# A nanobody against the helix and strand of a UPF0102 protein

The surface this nanobody covers is a helix and the strand beside it, where a small hydrophobic patch sits among polar and charged side chains. It belongs to the UPF0102 protein SAMN05660236_3067, from Bacteroidota. Every structure and outcome here reflects how a prediction model sees the interface, and none is a lab measurement.

Target sequence, possibly one domain of the protein: MLTKYDHVVDKITIGKKGEQLAANFLMKKGFEIVMRNYRFKHAEIDLIIRRDDWLIFVEVKARSSTDFGEPEEFVDARKVNKMYEAAEEYIYATDWQGHIRFDIVSVKLGGEPVIEIFEDAIN

Starting nanobody: QWQLVESGGGLVQAGGSLRLSCTASGFTLSGNSVGWYRQTAGNEREWVAFIDEEDSLDYADSVKGRFTISRDNAKNTVYLQMNSLKPEDTAVYYCAAYSFSEDRQSWGQGTPVTVSS

Here is the predicted structure of the unmutated complex.
């Protein structure tokens, strides 16, 4: 399978599978999936999850086993600022009074998936 | 309106068995991820068993070999068969379903299970 179209489709499929695996993993950890793909202005938050007094805004980083680099490495400052703005809107709209956190969930696909939570990893 | 209703809880002697049911109305459970959870008073909710949208199964270590999750799409129901019950299995049991296509999660109301020694 040798075309650019096939490569693009593979990346979209990897991203979708990664989000599904991340959501299932978080559900097993006892989190409620409150919202997926929340959008506000120019920001998208991949997952908003809740457990007890914690509301957590999650960026999902998925890659195949053949991809390079560490998925938790980078969310640039402009994206961080937009994510904070979107999170602030969600907090006010729902009148959330508890703790909040911004996490990365890394998903390495291939064979048996490897899923890791990096707490407070978005600055 | 999406609803999940658990049933099958009750009082049982240690070593006994119960079968919990989680039945959906307003949506179909096929293609959903479904989990069973339990909670005792004053403690955090604990994950017990999981069936994903492709029927891949997983269990908490504390219940492996004793509990079995299964899906019956014709009845729009997910079951939790609980064998060799112990007093520490006493809890309120909840099911939850999540649809990736509808981007929606639902919880049941809970069904209490008491295992007496």
């Amino acid at each position: 399978m040798l075309t650019k179209y096939d490569h693009v489709v593979d990346k979209i499929t990897i991203g979708k599978k990664g989000e599904q695996l991340a959501a299932n993993f978080l559900m097993k950890k006892g989190f409620e999936i409150v919202m997926r793909n929340y959008r506000f202005k120019h920001a998208e938050i991949d997952l908003i999850i809740r457990r007890d007094d914690w509301l957590i805004f999650v960026e999902v980083k998925a890659r195949s086993s053949t991809d390079f680099g560490e998925p938790e490495e980078f969310v640039d400052a402009r994206k961080v600022n937009k994510m904070y703005e979107a999170a602030e809107e969600y907090i006010y709209a729902t009148d959330w009074q508890g703790h909040i956190r911004f996490d990365i969930v890394s998903v390495k696909l291939g064979g048996e998936p490897v899923i890791e939570i990096f707490e407070d990893a978005i600055n | 309106q999406w609803q999940l209703v658990e049933s099958g809880g009750g009082l049982v002697q240690a070593g006994g068995s119960l079968r919990l049911s989680c039945t959906a109305s307003g949506f179909t459970l096929s293609g959903n991820s479904v989990g069973w959870y339990r909670q005792t008073a004053g403690n955090e909710r604990e994950w017990v068993a999981f069936i994903d949208e492709e029927d891949s199964l997983d269990y908490a270590d504390s219940v492996k070999g004793r509990f079995t999750i299964s899906r019956d799409n014709a009845k729009n129901t997910v079951y939790l068969q609980m064998n060799s019950l112990k007093p520490e299995d006493t809890a309120v049991y909840y099911c939850a379903a999540y649809s990736f296509s509808e981007d929606r999660q639902s919880w049941g109301q809970g069904t209490p299970v008491t295992v007496s020694s």

Residues are numbered sequentially along each chain, not by an antibody scheme. The target's helix presents Lys17, Gln20, Ala23, Asn24, Met27 and Lys28, and its strand runs from Glu32 to Arg36. The binder's CDR1 and CDR2 loops and part of its framework face the helix, while CDR3 spans helix and strand. Each trial mutates the best design so far and is compared with it.

## CDR1 at the helix

The first trial, Ser33Tyr in CDR1, comes out far behind in the prediction. The serine hydrogen bonds to target Asn24, whereas with tyrosine the model cannot place the binder reliably. An aromatic ring may be too bulky for a spot where a small hydroxyl already reaches the helix. Serine stays.

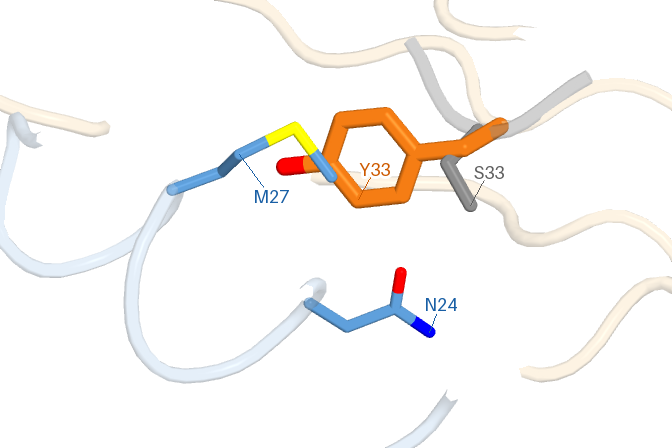
Ser33Tyr near target Asn24 and Met27, with the old side chain in gray, the new one in orange and target residues in blue. In every panel, a dashed line is a polar contact in that particular model; some don't hold up in repeat predictions, and the text doesn't count them.

## CDR3 along the strand

Asp103Asn, in CDR3, is computed to be favorable. The aspartate rests against target Arg36 and forms a salt bridge with it. Asparagine stays against that arginine but trades the charge pairing for a hydrogen bond to its backbone. An amide can donate hydrogen bonds as well as accept them, which may suit the strand better than a carboxylate does. Asn103 is carried forward.

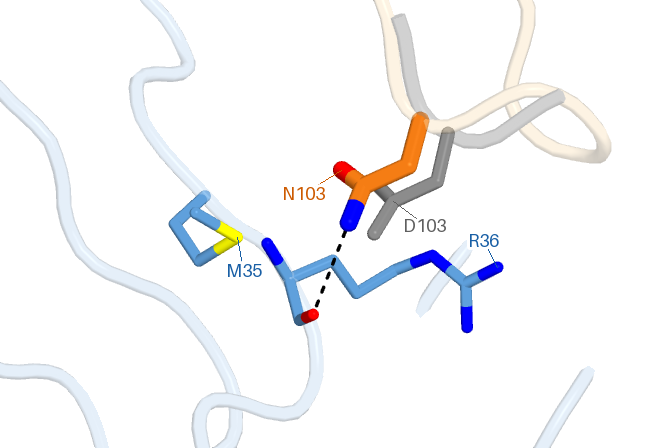
Asp103Asn beside target Met35 and Arg36.

Next, Glu53Asp + Gln105Met comes out ahead in the prediction. In CDR2, the shorter acid at 53 keeps a hydrogen bond to target Asn24 and bonds to Gln20, which the glutamate was only leaning on. In CDR3, Gln105 touched target Glu32 and hydrogen bonded to the backbone of Ile33. Methionine lies across target Met27, Glu32 and Ile33, plausibly covering the hydrophobic patch better. Both mutations are kept, though this trial cannot divide the credit.

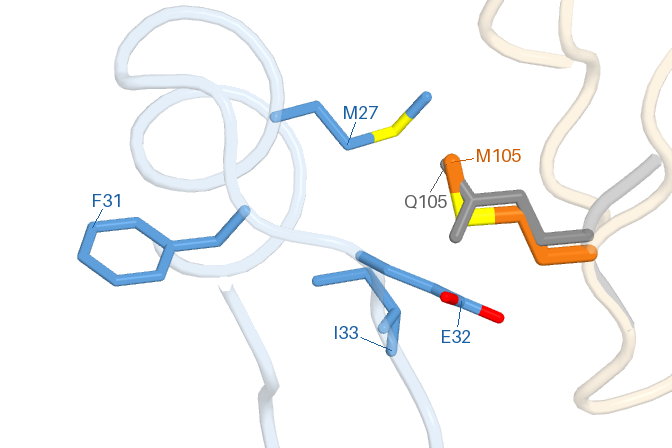
Gln105Met with target Met27, Phe31, Glu32 and Ile33.

For Ser30Asp + Tyr98Leu, the computed result is favorable. Position 30, in CDR1, makes no lasting contact before or after. In CDR3, leucine gives up the tyrosine's hydrogen bond to target Arg36 and its contact with Ala23, but nestles against Met27, Ile33 and Arg36. Nearby, binder Arg104 now touches target Val34, and binder Asn103 pairs backbone to backbone with target Arg36. The gain could lie in this resettling of the loop or in an indirect effect of Asp30. Both mutations go forward.

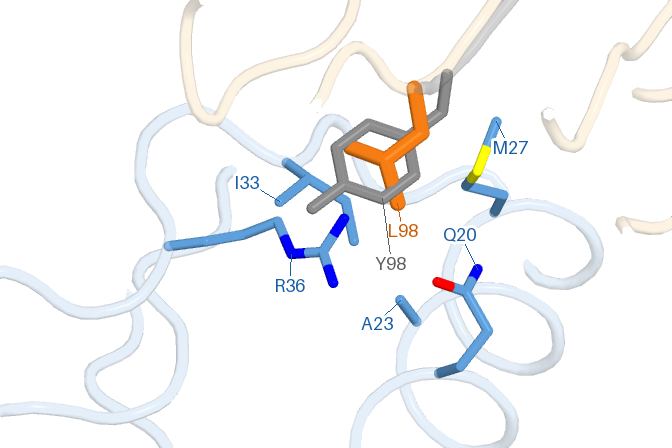
Tyr98Leu among target Gln20, Ala23, Met27, Ile33 and Arg36.

Leu98Tyr + Met105Gln lands far behind in the prediction. Tyrosine recovers its hydrogen bond to target Arg36, but glutamine holds only the backbone of target Ile33, without the methionine's packing. The backbone pairing of binder Asn103 and the strand contact of binder Arg104 also disappear. Either mutation could be responsible on this evidence, and neither is kept.

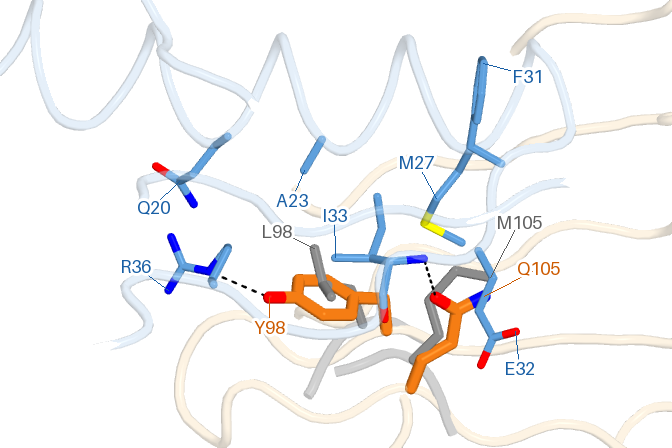
Leu98Tyr + Met105Gln with target residues including Met27, Glu32, Ile33 and Arg36.

Met105Gln alone is computed to be strongly unfavorable. Glutamine still touches target Met27 and Ile33, retains the backbone pairing with Ile33 and even adds a side-chain hydrogen bond to that backbone. However, it no longer lies against target Glu32, and binder Arg104 and Trp107 lose contacts with the strand. The likely lesson is that an extra hydrogen bond does not repay the cost of putting a polar amide on a hydrophobic patch. Met105 stays.

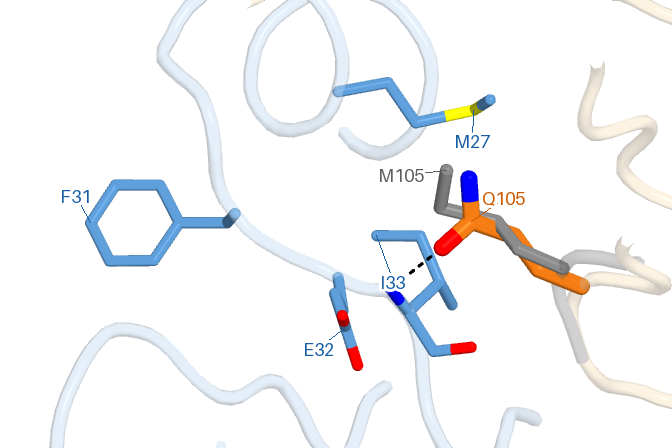
Met105Gln beside target Met27, Phe31, Glu32 and Ile33.

With Ser33Asn + Met105Gln, the design comes out far behind in the prediction. Beforehand, binder Ser33 bonds to target Gln20 and Asn24, and Met105 covers the hydrophobic patch. Afterwards, the modelled complex is too uncertain for contacts to be read. Because Met105Gln is costly by itself, the effect of Asn33 remains unknown. The pair is dropped.

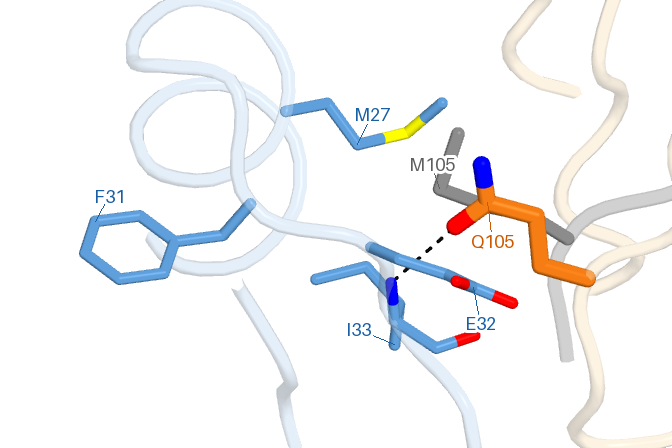
The Met105Gln mutation of this pair, with target Met27, Phe31, Glu32 and Ile33.

Asn103Pro is computed to be unfavorable. Proline preserves the backbone hydrogen bond with target Arg36, but its ring sits against Met35 instead of the arginine. Losing that side-chain contact, or stiffening CDR3, may account for the result. The design keeps Asn103.

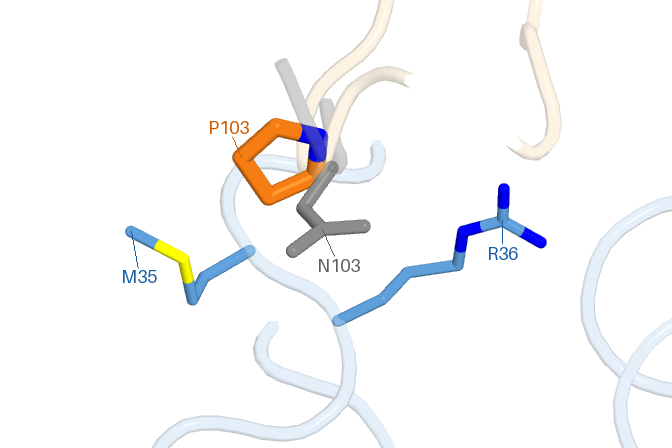
Asn103Pro next to target Met35 and Arg36.

## The charged rim and the hydrophobic center

In CDR2, Asp52Thr + Glu54Gln falls behind in the prediction. Binder position 52 only grazes target Asn24 with either side chain. Binder Glu54 forms a salt bridge with target Lys17, while the neutral glutamine finds no stable partner. The lost charge pair is the more visible explanation, although the trial does not isolate it. Both acids remain.

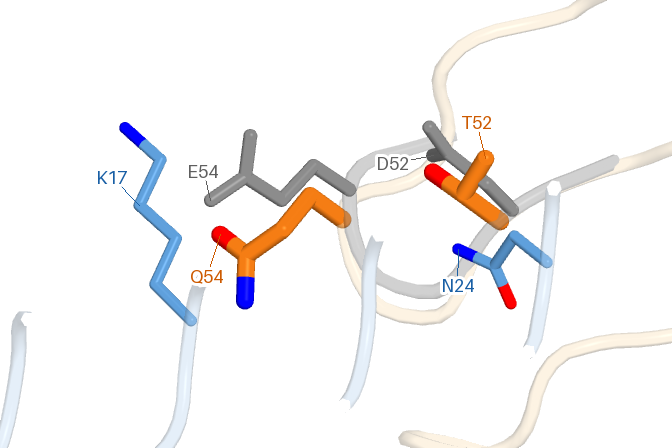
Asp52Thr + Glu54Gln with target Lys17 and Asn24.

At the center of the interface, Leu98Trp is computed to be strongly unfavorable. Leucine touches target Met27, Ile33 and Arg36, but the larger tryptophan reaches only the last two. Hydrogen bonds also vanish between binder Asp53 and target Asn24, and between the backbones of binder Asn103 and target Arg36. This suggests that the double ring disturbs how the whole binder sits, and the mutation is discarded.

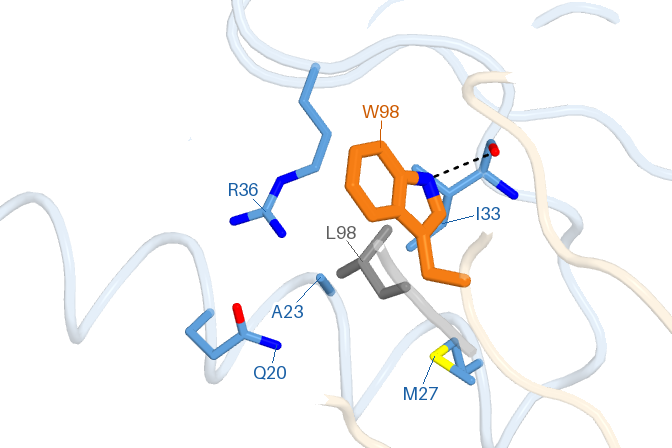
Leu98Trp among target Gln20, Ala23, Met27, Ile33 and Arg36.

Asp58Asn + Asn103Glu comes out a long way behind in the prediction. In CDR2, Asn58 still touches target Lys28 but cannot make the aspartate's salt bridge. In CDR3, Glu103 keeps the backbone bond to target Arg36, yet stops resting against it and forms no salt bridge. Opposite charges do not necessarily pair just because they are neighbors. Either loss may matter, and neither mutation is retained.

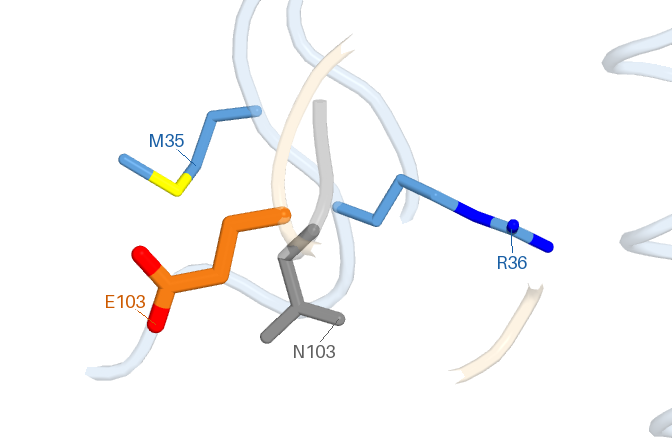
The Asn103Glu mutation of this pair, beside target Met35 and Arg36.

Asn32Ala + Leu98Tyr comes out ahead in the prediction. Binder position 32, in CDR1, has no persistent target contact in either form. Tyrosine matches the leucine's contacts with target Met27, Ile33 and Arg36 and adds a hydrogen bond to Arg36. Binder Phe100 also gains contact with target Ala23 and a backbone hydrogen bond to target Arg36. Both mutations join the best design so far.

Leucine and tyrosine at 98 have now each replaced the other in a favorable pair, both times alongside a CDR1 mutation whose role the contacts do not explain. Both seem to fit when Met105 is present, but these trials cannot rank them.

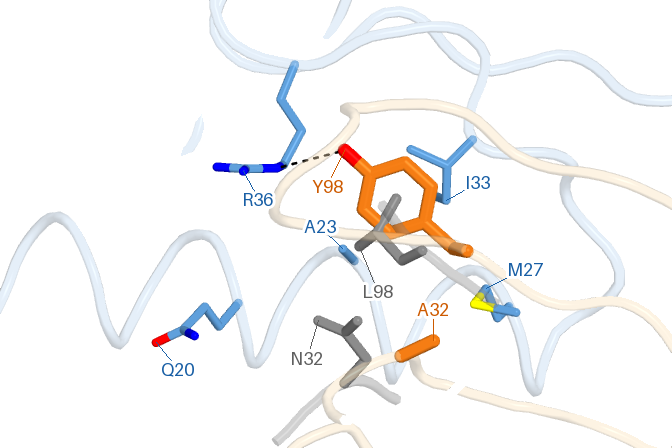
Asn32Ala + Leu98Tyr, shown with target Gln20, Ala23, Met27, Ile33 and Arg36.

## CDR2 across the helix

The computed effect of Asp53Glu + Met105Gln is unfavorable. Aspartate hydrogen bonds to both target Gln20 and Asn24, while the longer glutamate bonds only to Asn24. Glutamine at 105 exchanges packing against target Ile33 for a hydrogen bond to its backbone. Given the earlier cost of Met105Gln alone, the glutamate's share is uncertain. Asp53 and Met105 stay.

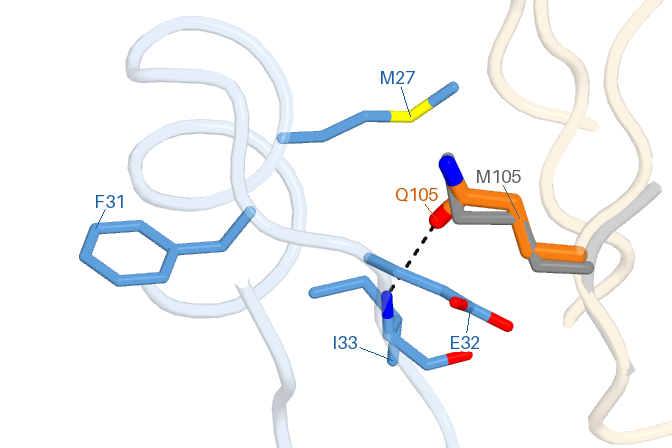
Met105Gln, one mutation of the pair, near target Met27, Phe31, Glu32 and Ile33.

Phe50Tyr + Ala96Ile ends up far behind in the prediction. Binder Phe50 lies over target Asn24, Met27 and Lys28, and Ala96, at the base of CDR3, just brushes target Met27. The mutant yields no trustworthy arrangement of the two proteins. Both mutations add bulk near the same methionine, so crowding is a reasonable guess, but there are no contacts to confirm it. Neither is adopted.

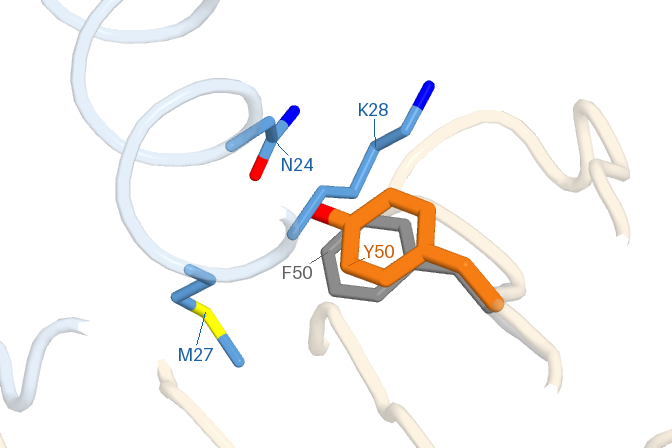
Phe50Tyr with target Asn24, Met27 and Lys28.

Asp58Gln is computed to be unfavorable. Glutamine remains against target Lys28, but offers a neutral hydrogen bond in place of the salt bridge. As a single mutation, this is more direct evidence that the lysine prefers an acidic partner, though the added length may also count. It agrees with the earlier trial containing Asp58Asn, and the aspartate is retained.

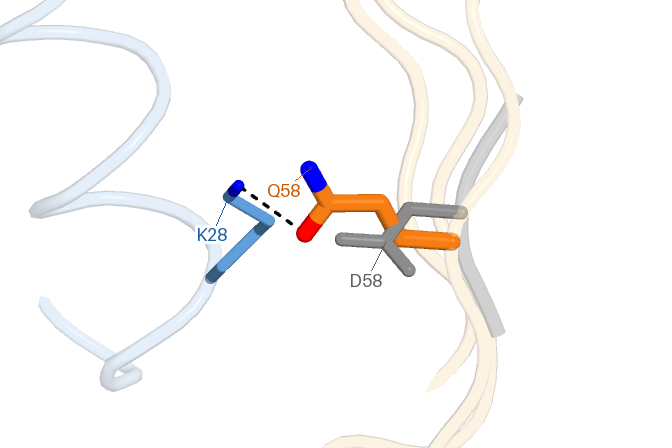
Asp58Gln beside target Lys28.

Phe50Ile + Asp52Glu comes out about level in the prediction. Isoleucine keeps the ring's contacts with target Met27 and Lys28 but not Asn24, which the longer Glu52 now presses against more fully than aspartate did. One mutation may compensate for the other, or both may be nearly neutral. The best design so far is unchanged.

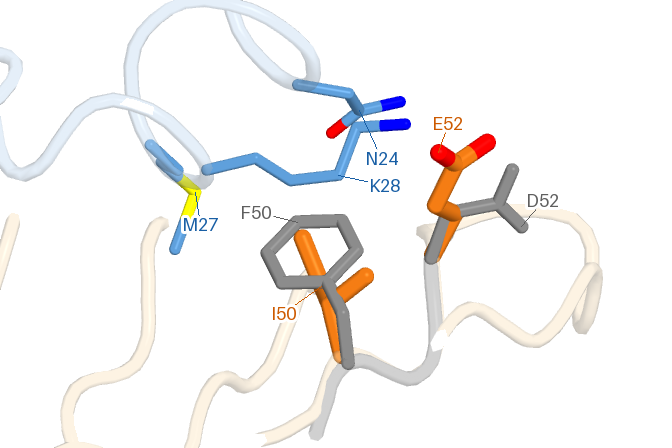
Phe50Ile + Asp52Glu with target Asn24, Met27 and Lys28.

## The whole interface

The best design overall carries Ser30Asp + Asn32Ala + Glu53Asp + Asp103Asn + Gln105Met, with position 98 back at its original tyrosine. It comes out far ahead of the starting nanobody in the prediction, and its interface is modelled with confidence.

Final sequence: QWQLVESGGGLVQAGGSLRLSCTASGFTLDGASVGWYRQTAGNEREWVAFIDDEDSLDYADSVKGRFTISRDNAKNTVYLQMNSLKPEDTAVYYCAAYSFSENRMSWGQGTPVTVSS

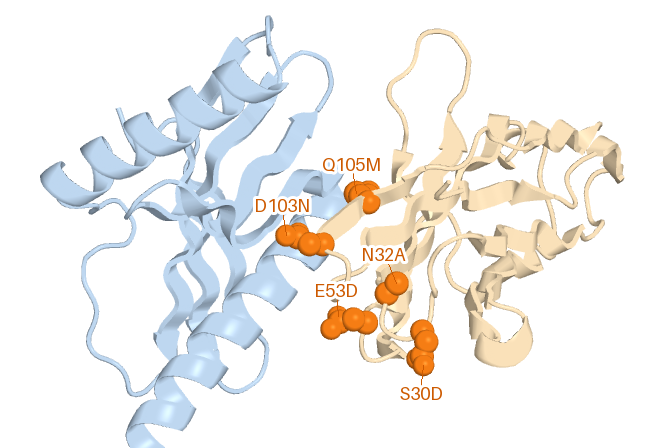
The final complex, with the target in pale blue, the binder in pale orange and side chains that differ from the start as orange spheres.

At the center, the predictions favor hydrophobic cover for target Met27 and Ile33: methionine at binder position 105, with tyrosine or leucine at 98. Binder Phe50 extends that cover along the helix, and isoleucine is tolerated there when paired with Glu52. Binder Tyr37, Trp47 and Phe100 also contact the helix but were never varied.

Around this center, the favored binder has small polar side chains, Ser33 and Asp53, facing target Asn24 and Gln20. It meets target Lys28 with Asp58 and, on less direct evidence, target Lys17 with Glu54. Beside target Arg36, the predictions prefer a neutral asparagine at 103, which touches the arginine and bonds to its backbone.

The binder choices they disfavor are glutamine at 105, tyrosine at 33, tryptophan at 98, aspartate or proline at 103, and removing the charge at 58.